Designing a minibinder against a bacterial helix-turn-helix protein

The target is a bacterial helix-turn-helix domain-containing protein.

Target sequence: MELDISSKRAKKLVREHSLTQEEIQQIIASARINLATFDPEYRTNVTQIADDLQKSRPTIYGWADRAIEATIHSLRNIRTGRPPKERERANNVDS

Starting binder sequence: SPLSPLEIAIIAIRIIVILLEGGPSGEEEAEEILAALPPETRKLVKRAMKIHIKVAKKEIKKAKQ

Modelled complex:
Amino acid sequence: MELDISSKRAKKLVREHSLTQEEIQQIIASARINLATFDPEYRTNVTQIADDLQKSRPTIYGWADRAIEATIHSLRNIRTGRPPKERERANNVDS
Amino acid sequence: SPLSPLEIAIIAIRIIVILLEGGPSGEEEAEEILAALPPETRKLVKRAMKIHIKVAKKEIKKAKQ
Repeated sequence: MELDISSKRAKKLVREHSLTQEEIQQIIASARINLATFDPEYRTNVTQIADDLQKSRPTIYGWADRAIEATIHSLRNIRTGRPPKERERANNVDS
Repeated sequence: SPLSPLEIAIIAIRIIVILLEGGPSGEEEAEEILAALPPETRKLVKRAMKIHIKVAKKEIKKAKQ
């Protein structure tokens, strides 16, 4: 499935992160699920999202939960000003 | 005034949805939201967007196995 990414800022985001079409679909899905969780005025059809991605509902909820939890966790670390003690070799694979 | 990490994350995911689903009108709406934020908050929202995207990429990479 191909998404029509037409806005200049969205194209910049796609280029900045080197996103494939599959990644864009999942990012949209995770963001829509998370937005529906926290914004009572926002509704999305999670069953349709799961069908479109050919994944189970628990799978896509898991993706969304991990994305938002990681986001919140990272922001809390910035606010404390304390760097993480743990320097994972797996996270430092670019060298 | 400082927003909580949750509040910042909610703004970030809202902007992701608006940008990737909304075409030209979504871009205009996202710009208005960002412009209304204090500069430091705007930086945190943009960082939160990047983190959310990065984690979603990791999940796709894992699922391909």

All structures and binding outcomes here are computational predictions, and none has been measured.

What happens with isoleucine in place of the binder's Leu3, glutamine in place of Arg14 and glutamate in place of Lys57? Leu3 grazes target Arg79, Arg14 forms a salt bridge with target Asp39, and Lys57 hydrogen-bonds to the target's His17 backbone while lying against its Leu19 and Glu23.

Result: Predicted binding is much weaker, so the starting binder remains the working design. Gln14 loses the salt bridge, and Glu57 trades a hydrogen bond for a negative charge near target Glu23. Repulsion probably contributes, although no mutation is isolated.

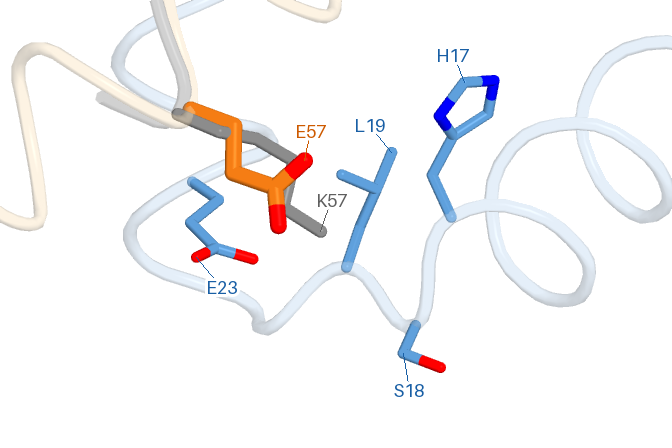
Glutamate in place of Lys57 near target His17, Leu19 and Glu23, with the old side chain gray, the new one orange and target residues blue. These views use one predicted model apiece and draw its polar contacts as dashes; a bond that most other predictions lack is treated as absent in the text.

How does the binder fare with glycine in place of both Leu6 and Lys57, and glutamine in place of Ala48? These residues touch target Phe38, Glu23 and Leu75, respectively.

Result: The candidate is predicted to be severely damaging. It cannot be placed reliably on the target, so contacts offer no explanation, though glycines may destabilize the helices.

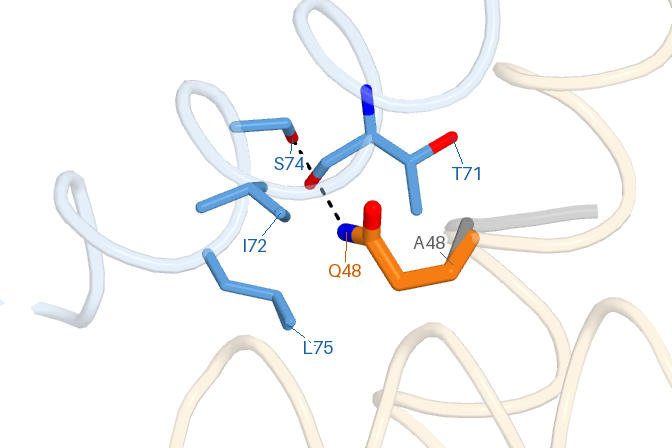
Glutamine in place of Ala48, with target Thr71, Ile72, Ser74 and Leu75.

What about leucine in place of His52, tyrosine in place of Lys57 and histidine in place of Ile60, all in the binder's third helix? His52 sits among target Ser30, Ala31, Ala67 and Ile68 and hydrogen-bonds to Asn34. Lys57 and Ile60 both touch target Glu23.

Result: These mutations are expected to reduce affinity greatly. His60 gains a hydrogen bond to target Gln26, but those to target Asn34 and the His17 backbone disappear. Leu52 also loses touch with target Ser30 and Ala31, suggesting a poorer fit.

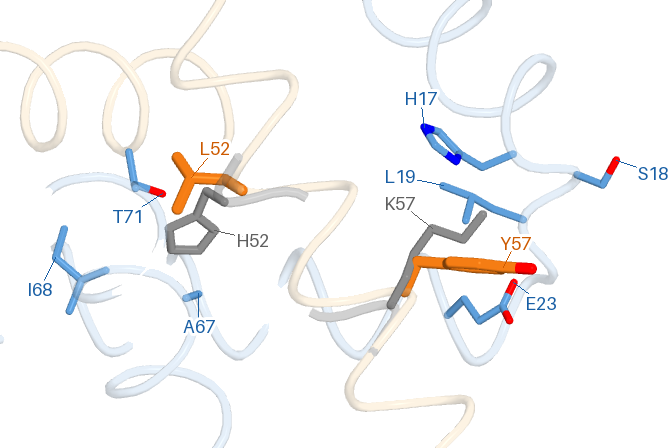
Leucine in place of His52 and tyrosine in place of Lys57, with target Leu19, Glu23, Ala67 and Thr71.

What follows from phenylalanine in place of binder Ile16 and proline in place of Glu59? Ile16 touches target Ala31, while Glu59 rests on target Trp63 and pairs with Arg66.

Result: The pair is predicted to be neutral and is not kept. Phe16 meets target Ile27 instead, and Pro59 makes no lasting contact. The salt bridge to target Arg66 appears dispensable, unless new hydrogen bonds elsewhere compensate.

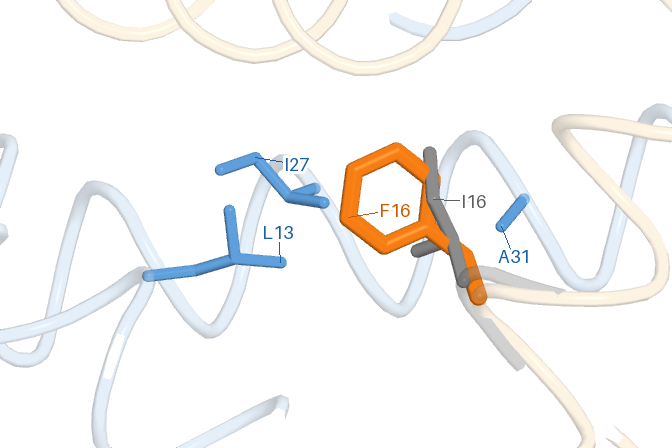
Phenylalanine in place of Ile16, with target Leu13, Ile27 and Ala31.

How does the binder respond to alanine in place of Ile51, tyrosine in place of Ile53 and histidine in place of Glu59? Ile51 covers target Ala70, Thr71 and Ser74, Ile53 nestles among target Leu13, His17, Leu19 and Ile27, and Glu59 pairs with target Arg66.

Result: The combination is predicted to impair binding. Ala51 hardly reaches the target, Tyr53 loses target Leu19, and His59 hydrogen-bonds to target Arg66. Poorer packing at positions 51 and 53 is a plausible cause.

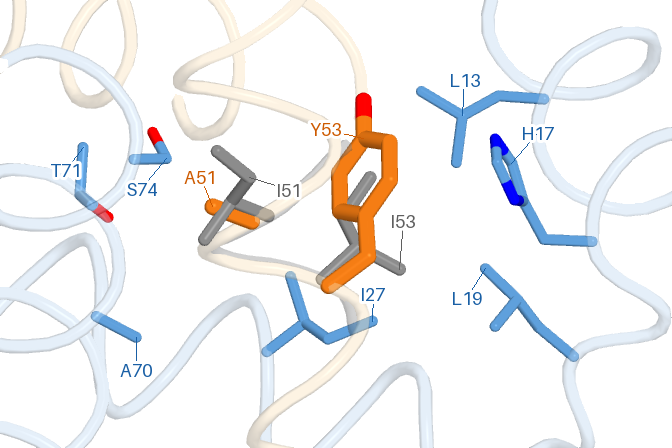
Tyrosine in place of Ile53 and alanine in place of Ile51, with target His17, Leu19, Thr71 and Ser74.

What if the binder has phenylalanine in place of Ile10, glutamine in place of Arg14 and histidine in place of Leu44? Ile10 touches target Phe38, Arg14 pairs with target Asp39, and Leu44 meets target Leu75 and Ile78.

Result: These mutations are predicted to be tolerated, and the working design stays. Phe10 spreads across target Leu35, Phe38 and Asp39, Gln14 hydrogen-bonds to target Tyr42, and His44 retains only target Ile78. Tolerance of Gln14 here points toward Glu57 as the first candidate's main problem.

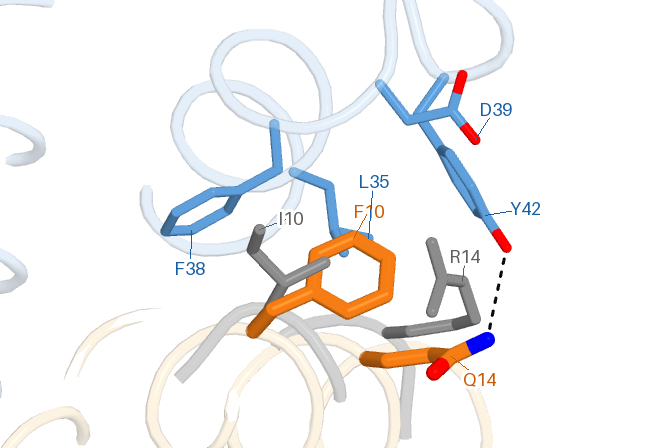
Phenylalanine in place of Ile10 and glutamine in place of Arg14, with target Leu35, Phe38, Asp39 and Tyr42.

What comes of phenylalanine in place of both Leu6 and Ile8, with isoleucine in place of Val17? In the binder's first helix, Leu6 touches target Phe38, Ile8 target Leu75, and Val17 target Ala31, Arg32 and Leu35.

Result: Predicted binding is essentially unchanged, and the candidate is set aside. The larger side chains keep the same partners, with Phe8 also reaching target Arg79. Extra bulk here seems to add little.

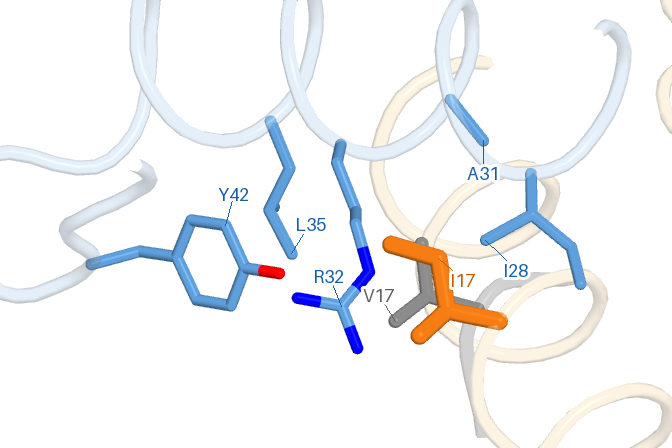
Isoleucine in place of Val17, with target Ala31, Arg32 and Leu35.

What is the effect of aspartate in place of binder Ile16, histidine in place of Ala48 and methionine in place of Glu59? The original residues contact target Ala31, Leu75 and Arg66, respectively.

Result: This set is predicted to be strongly deleterious. Asp16 only brushes target Leu13, His48 still meets target Leu75, and Met59 touches target Arg66 without a salt bridge. Since that bridge seemed dispensable earlier, likelier causes are a charge in nonpolar surroundings at position 16 or crowding at 48.

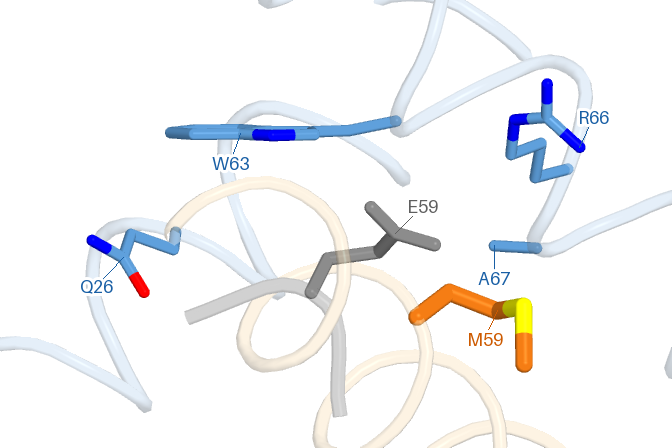
Methionine in place of Glu59, with target Trp63 and Arg66.

How do phenylalanine in place of Arg14, glutamine in place of Ile53 and leucine in place of Glu59 affect the binder? The charged residues pair with target Asp39 and Arg66, and Ile53 occupies the patch around target Leu13 and Leu19.

Result: Predicted binding is far weaker, and no dependable arrangement of the complex emerges. Polar glutamine may suit that greasy patch poorly, but there are no reliable contacts to confirm it.

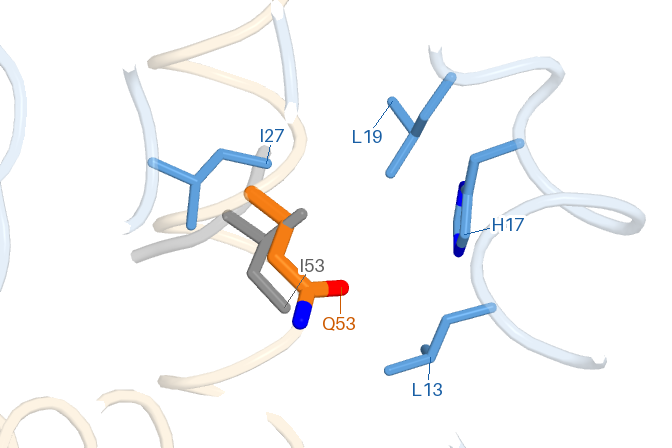
Glutamine in place of Ile53, with target Leu13, His17, Leu19 and Ile27.

What happens with histidine in place of binder Lys50 and valine in place of Ile53? Lys50 forms a salt bridge with target Glu16 and touches His17, part of the target patch that holds Ile53.

Result: The pair is predicted to improve binding and enters the working design. His50 gives up the salt bridge but hydrogen-bonds to target His17, while Val53 stays against target His17 and Leu19. The new bond and a compact nonpolar neighbor may fit better together.

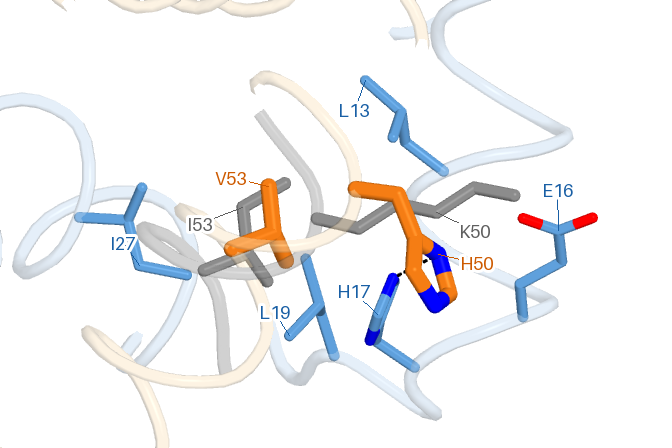
Valine in place of Ile53 and histidine in place of Lys50, with target Glu16, His17 and Leu19.

What about leucine in place of binder Ile10, phenylalanine in place of Ile51 and alanine in place of Val55? Ile10 touches target Phe38, Ile51 target Thr71 and Ser74, and Val55 target Ala67 and Ala70.

Result: Predicted binding is stronger, and all three mutations are carried forward. Phe51 extends to target Leu75 and Ile78, while Leu10 keeps target Phe38 and Ala55 keeps target Ala67. The ring's wider hydrophobic reach may help, though its contribution is not isolated.

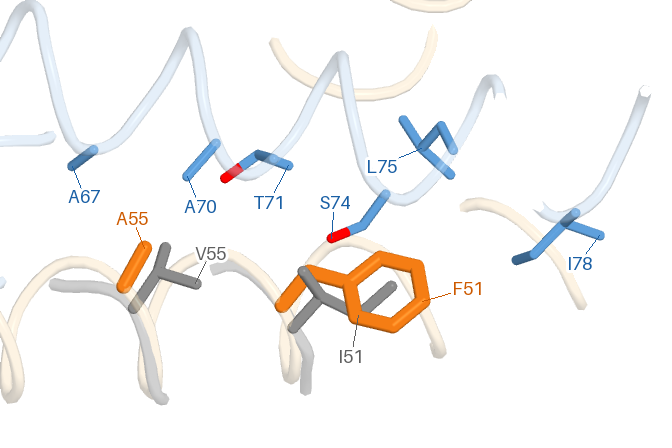
Phenylalanine in place of Ile51 and alanine in place of Val55, with target Ala67, Thr71, Leu75 and Ile78.

How does the working design fare with tryptophan in place of Phe51 and leucine in place of Ile60? Phe51 lies along target Thr71, Ser74, Leu75 and Ile78, and Ile60 meets target Glu23 and Gln26.

Result: The mutations are expected to reduce affinity and are dropped. Leu60 adds target Glu22, but Trp51 retains only target Ser74. The larger ring probably fits less well against this helix.

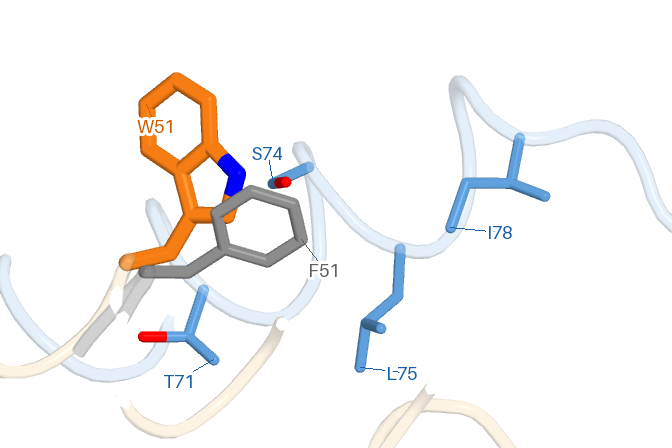
Tryptophan in place of Phe51, with target Thr71, Ser74, Leu75 and Ile78.

What follows from tryptophan in place of binder Ile8 and tyrosine in place of Val53? Ile8 touches target Leu75, and Val53 now contacts target Leu13, His17, Leu19 and Ile27.

Result: This candidate is predicted to be highly damaging, and its position on the target is uncertain. Both candidates carrying Tyr53 have lost ground, which suggests limited room there, although Trp8 may contribute.

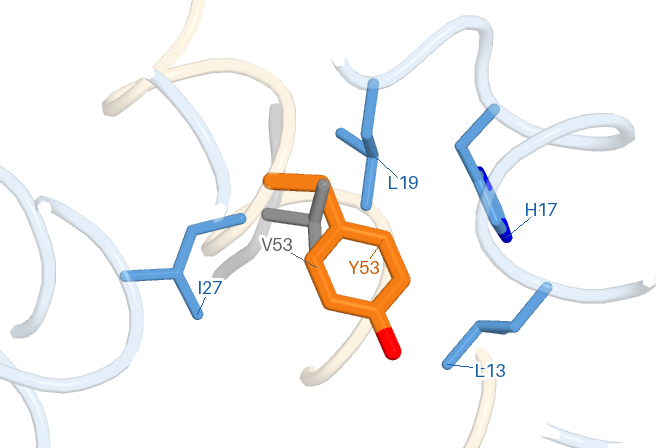
Tyrosine in place of Val53, with target Leu13, His17, Leu19 and Ile27.

What if the binder carries tyrosine in place of both Pro2 and His52, and arginine in place of Phe51? Pro2 grazes target Arg79, His52 touches target Ser30, Ala31, Ala67 and Thr71, and Phe51 reaches from target Thr71 to Ile78.

Result: The combination is predicted to be neutral and is not adopted. Tyr52 hydrogen-bonds to target Ser30, Asn34 and the Ala31 backbone. Arg51 hydrogen-bonds to target Ser74 but loses the hydrophobic contacts, and Tyr2 remains peripheral. Gains at position 52 may offset losses at 51.

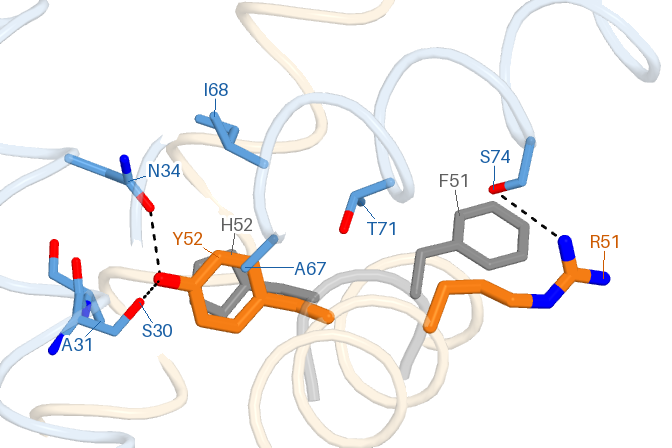
Tyrosine in place of His52 and arginine in place of Phe51, with target Ser30, Ala31, Asn34 and Ser74.

What is the effect of lysine in place of binder Leu19 and methionine in place of binder Glu31? Both original residues engage target Arg9, the leucine through packing and the glutamate through a salt bridge.

Result: A large drop in affinity is expected. Neither new side chain holds a stable contact with the target. Removing an acid and adding a positive charge probably makes this surface inhospitable to target Arg9.

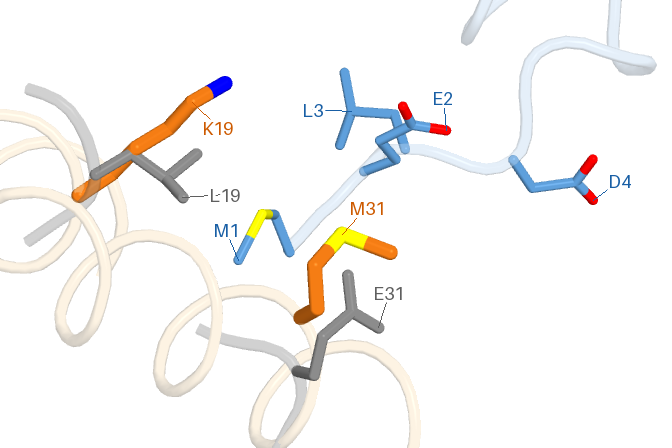
Lysine in place of Leu19 and methionine in place of Glu31, with the old binder overlaid on the new pose and target Met1, Glu2, Leu3 and Asp4 shown.

What comes of isoleucine in place of both Phe51 and Val53, restoring the binder's starting residues? Phe51 reaches target Leu75 and Ile78, while Val53 sits in the patch containing target Leu19 and Ile27.

Result: The reversal is predicted to be tolerated, but is not kept. Ile51 loses target Leu75 and Ile78, and Ile53 loses target Ile27, so these contacts do not explain the outcome. The earlier gains may owe something to the accompanying His50, Leu10 or Ala55.

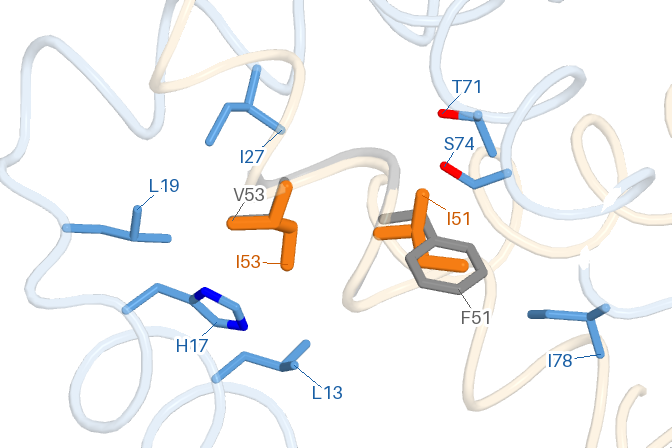
Isoleucine in place of Phe51 and Val53, with target His17, Leu19, Thr71 and Ser74.

How does the binder respond to glycine in place of Ala48, phenylalanine in place of His52 and arginine in place of Lys54? Ala48 touches target Leu75, His52 lies among target Ser30, Ala31, Ala67 and Thr71, and Lys54 meets target His17.

Result: These mutations are predicted to be beneficial and join the working design. Phe52 keeps the histidine's partners and adds target Ile68, while Gly48 and Arg54 make only glancing contact. A nonpolar ring may fill this site better, though the three effects cannot be separated.

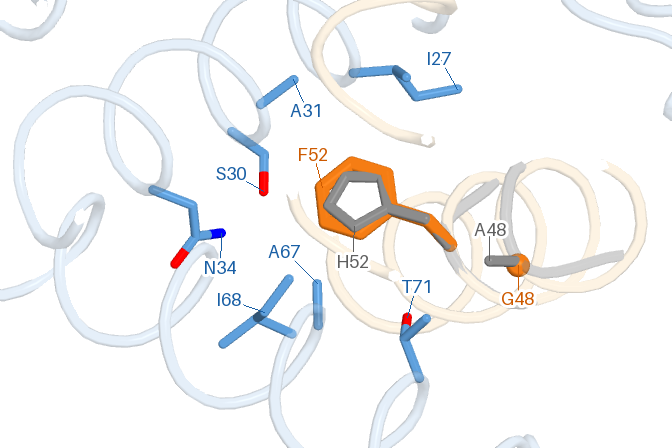
Phenylalanine in place of His52 and glycine in place of Ala48, with target Ser30, Ala31, Ala67, Ile68 and Thr71.

This working design is the best overall, with much stronger predicted binding than the starting binder. It carries the new residues Leu10, Gly48, His50, Phe51, Phe52, Val53, Arg54 and Ala55.

Final binder sequence: SPLSPLEIALIAIRIIVILLEGGPSGEEEAEEILAALPPETRKLVKRGMHFFVRAAKKEIKKAKQ

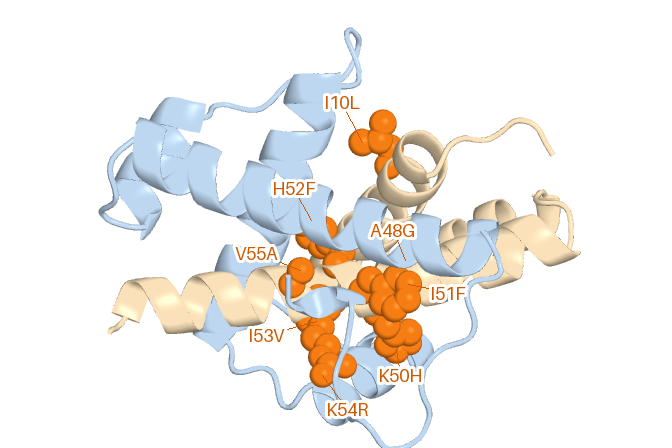
The final complex, with the target pale blue, the binder pale orange and side chains that differ from the start as orange spheres.

The predictions favor a closely fitted, mostly nonpolar third helix, although every preference is inferred from mutations made in groups. Binder position 52 suits an aromatic ring between target Ala31 and Ile68, and position 53 suits valine or isoleucine against target Leu19. Position 51 accepts phenylalanine or isoleucine, histidine at 50 can hydrogen-bond to target His17, and small residues suit 48 and 55. In the first helix, hydrophobic residues at 6, 10 and 13 cover target Leu35 and Phe38, with little apparent reward for enlarging 6 or 10.

Around this core, the predictions favor keeping binder Lys57 beside target Glu23 and the His17 backbone, and binder Leu19 and Glu31 as partners for target Arg9. They disfavor acids at binder positions 16 and 57, larger polar residues at 48, alanine or tryptophan at 51, and tyrosine or glutamine at 53.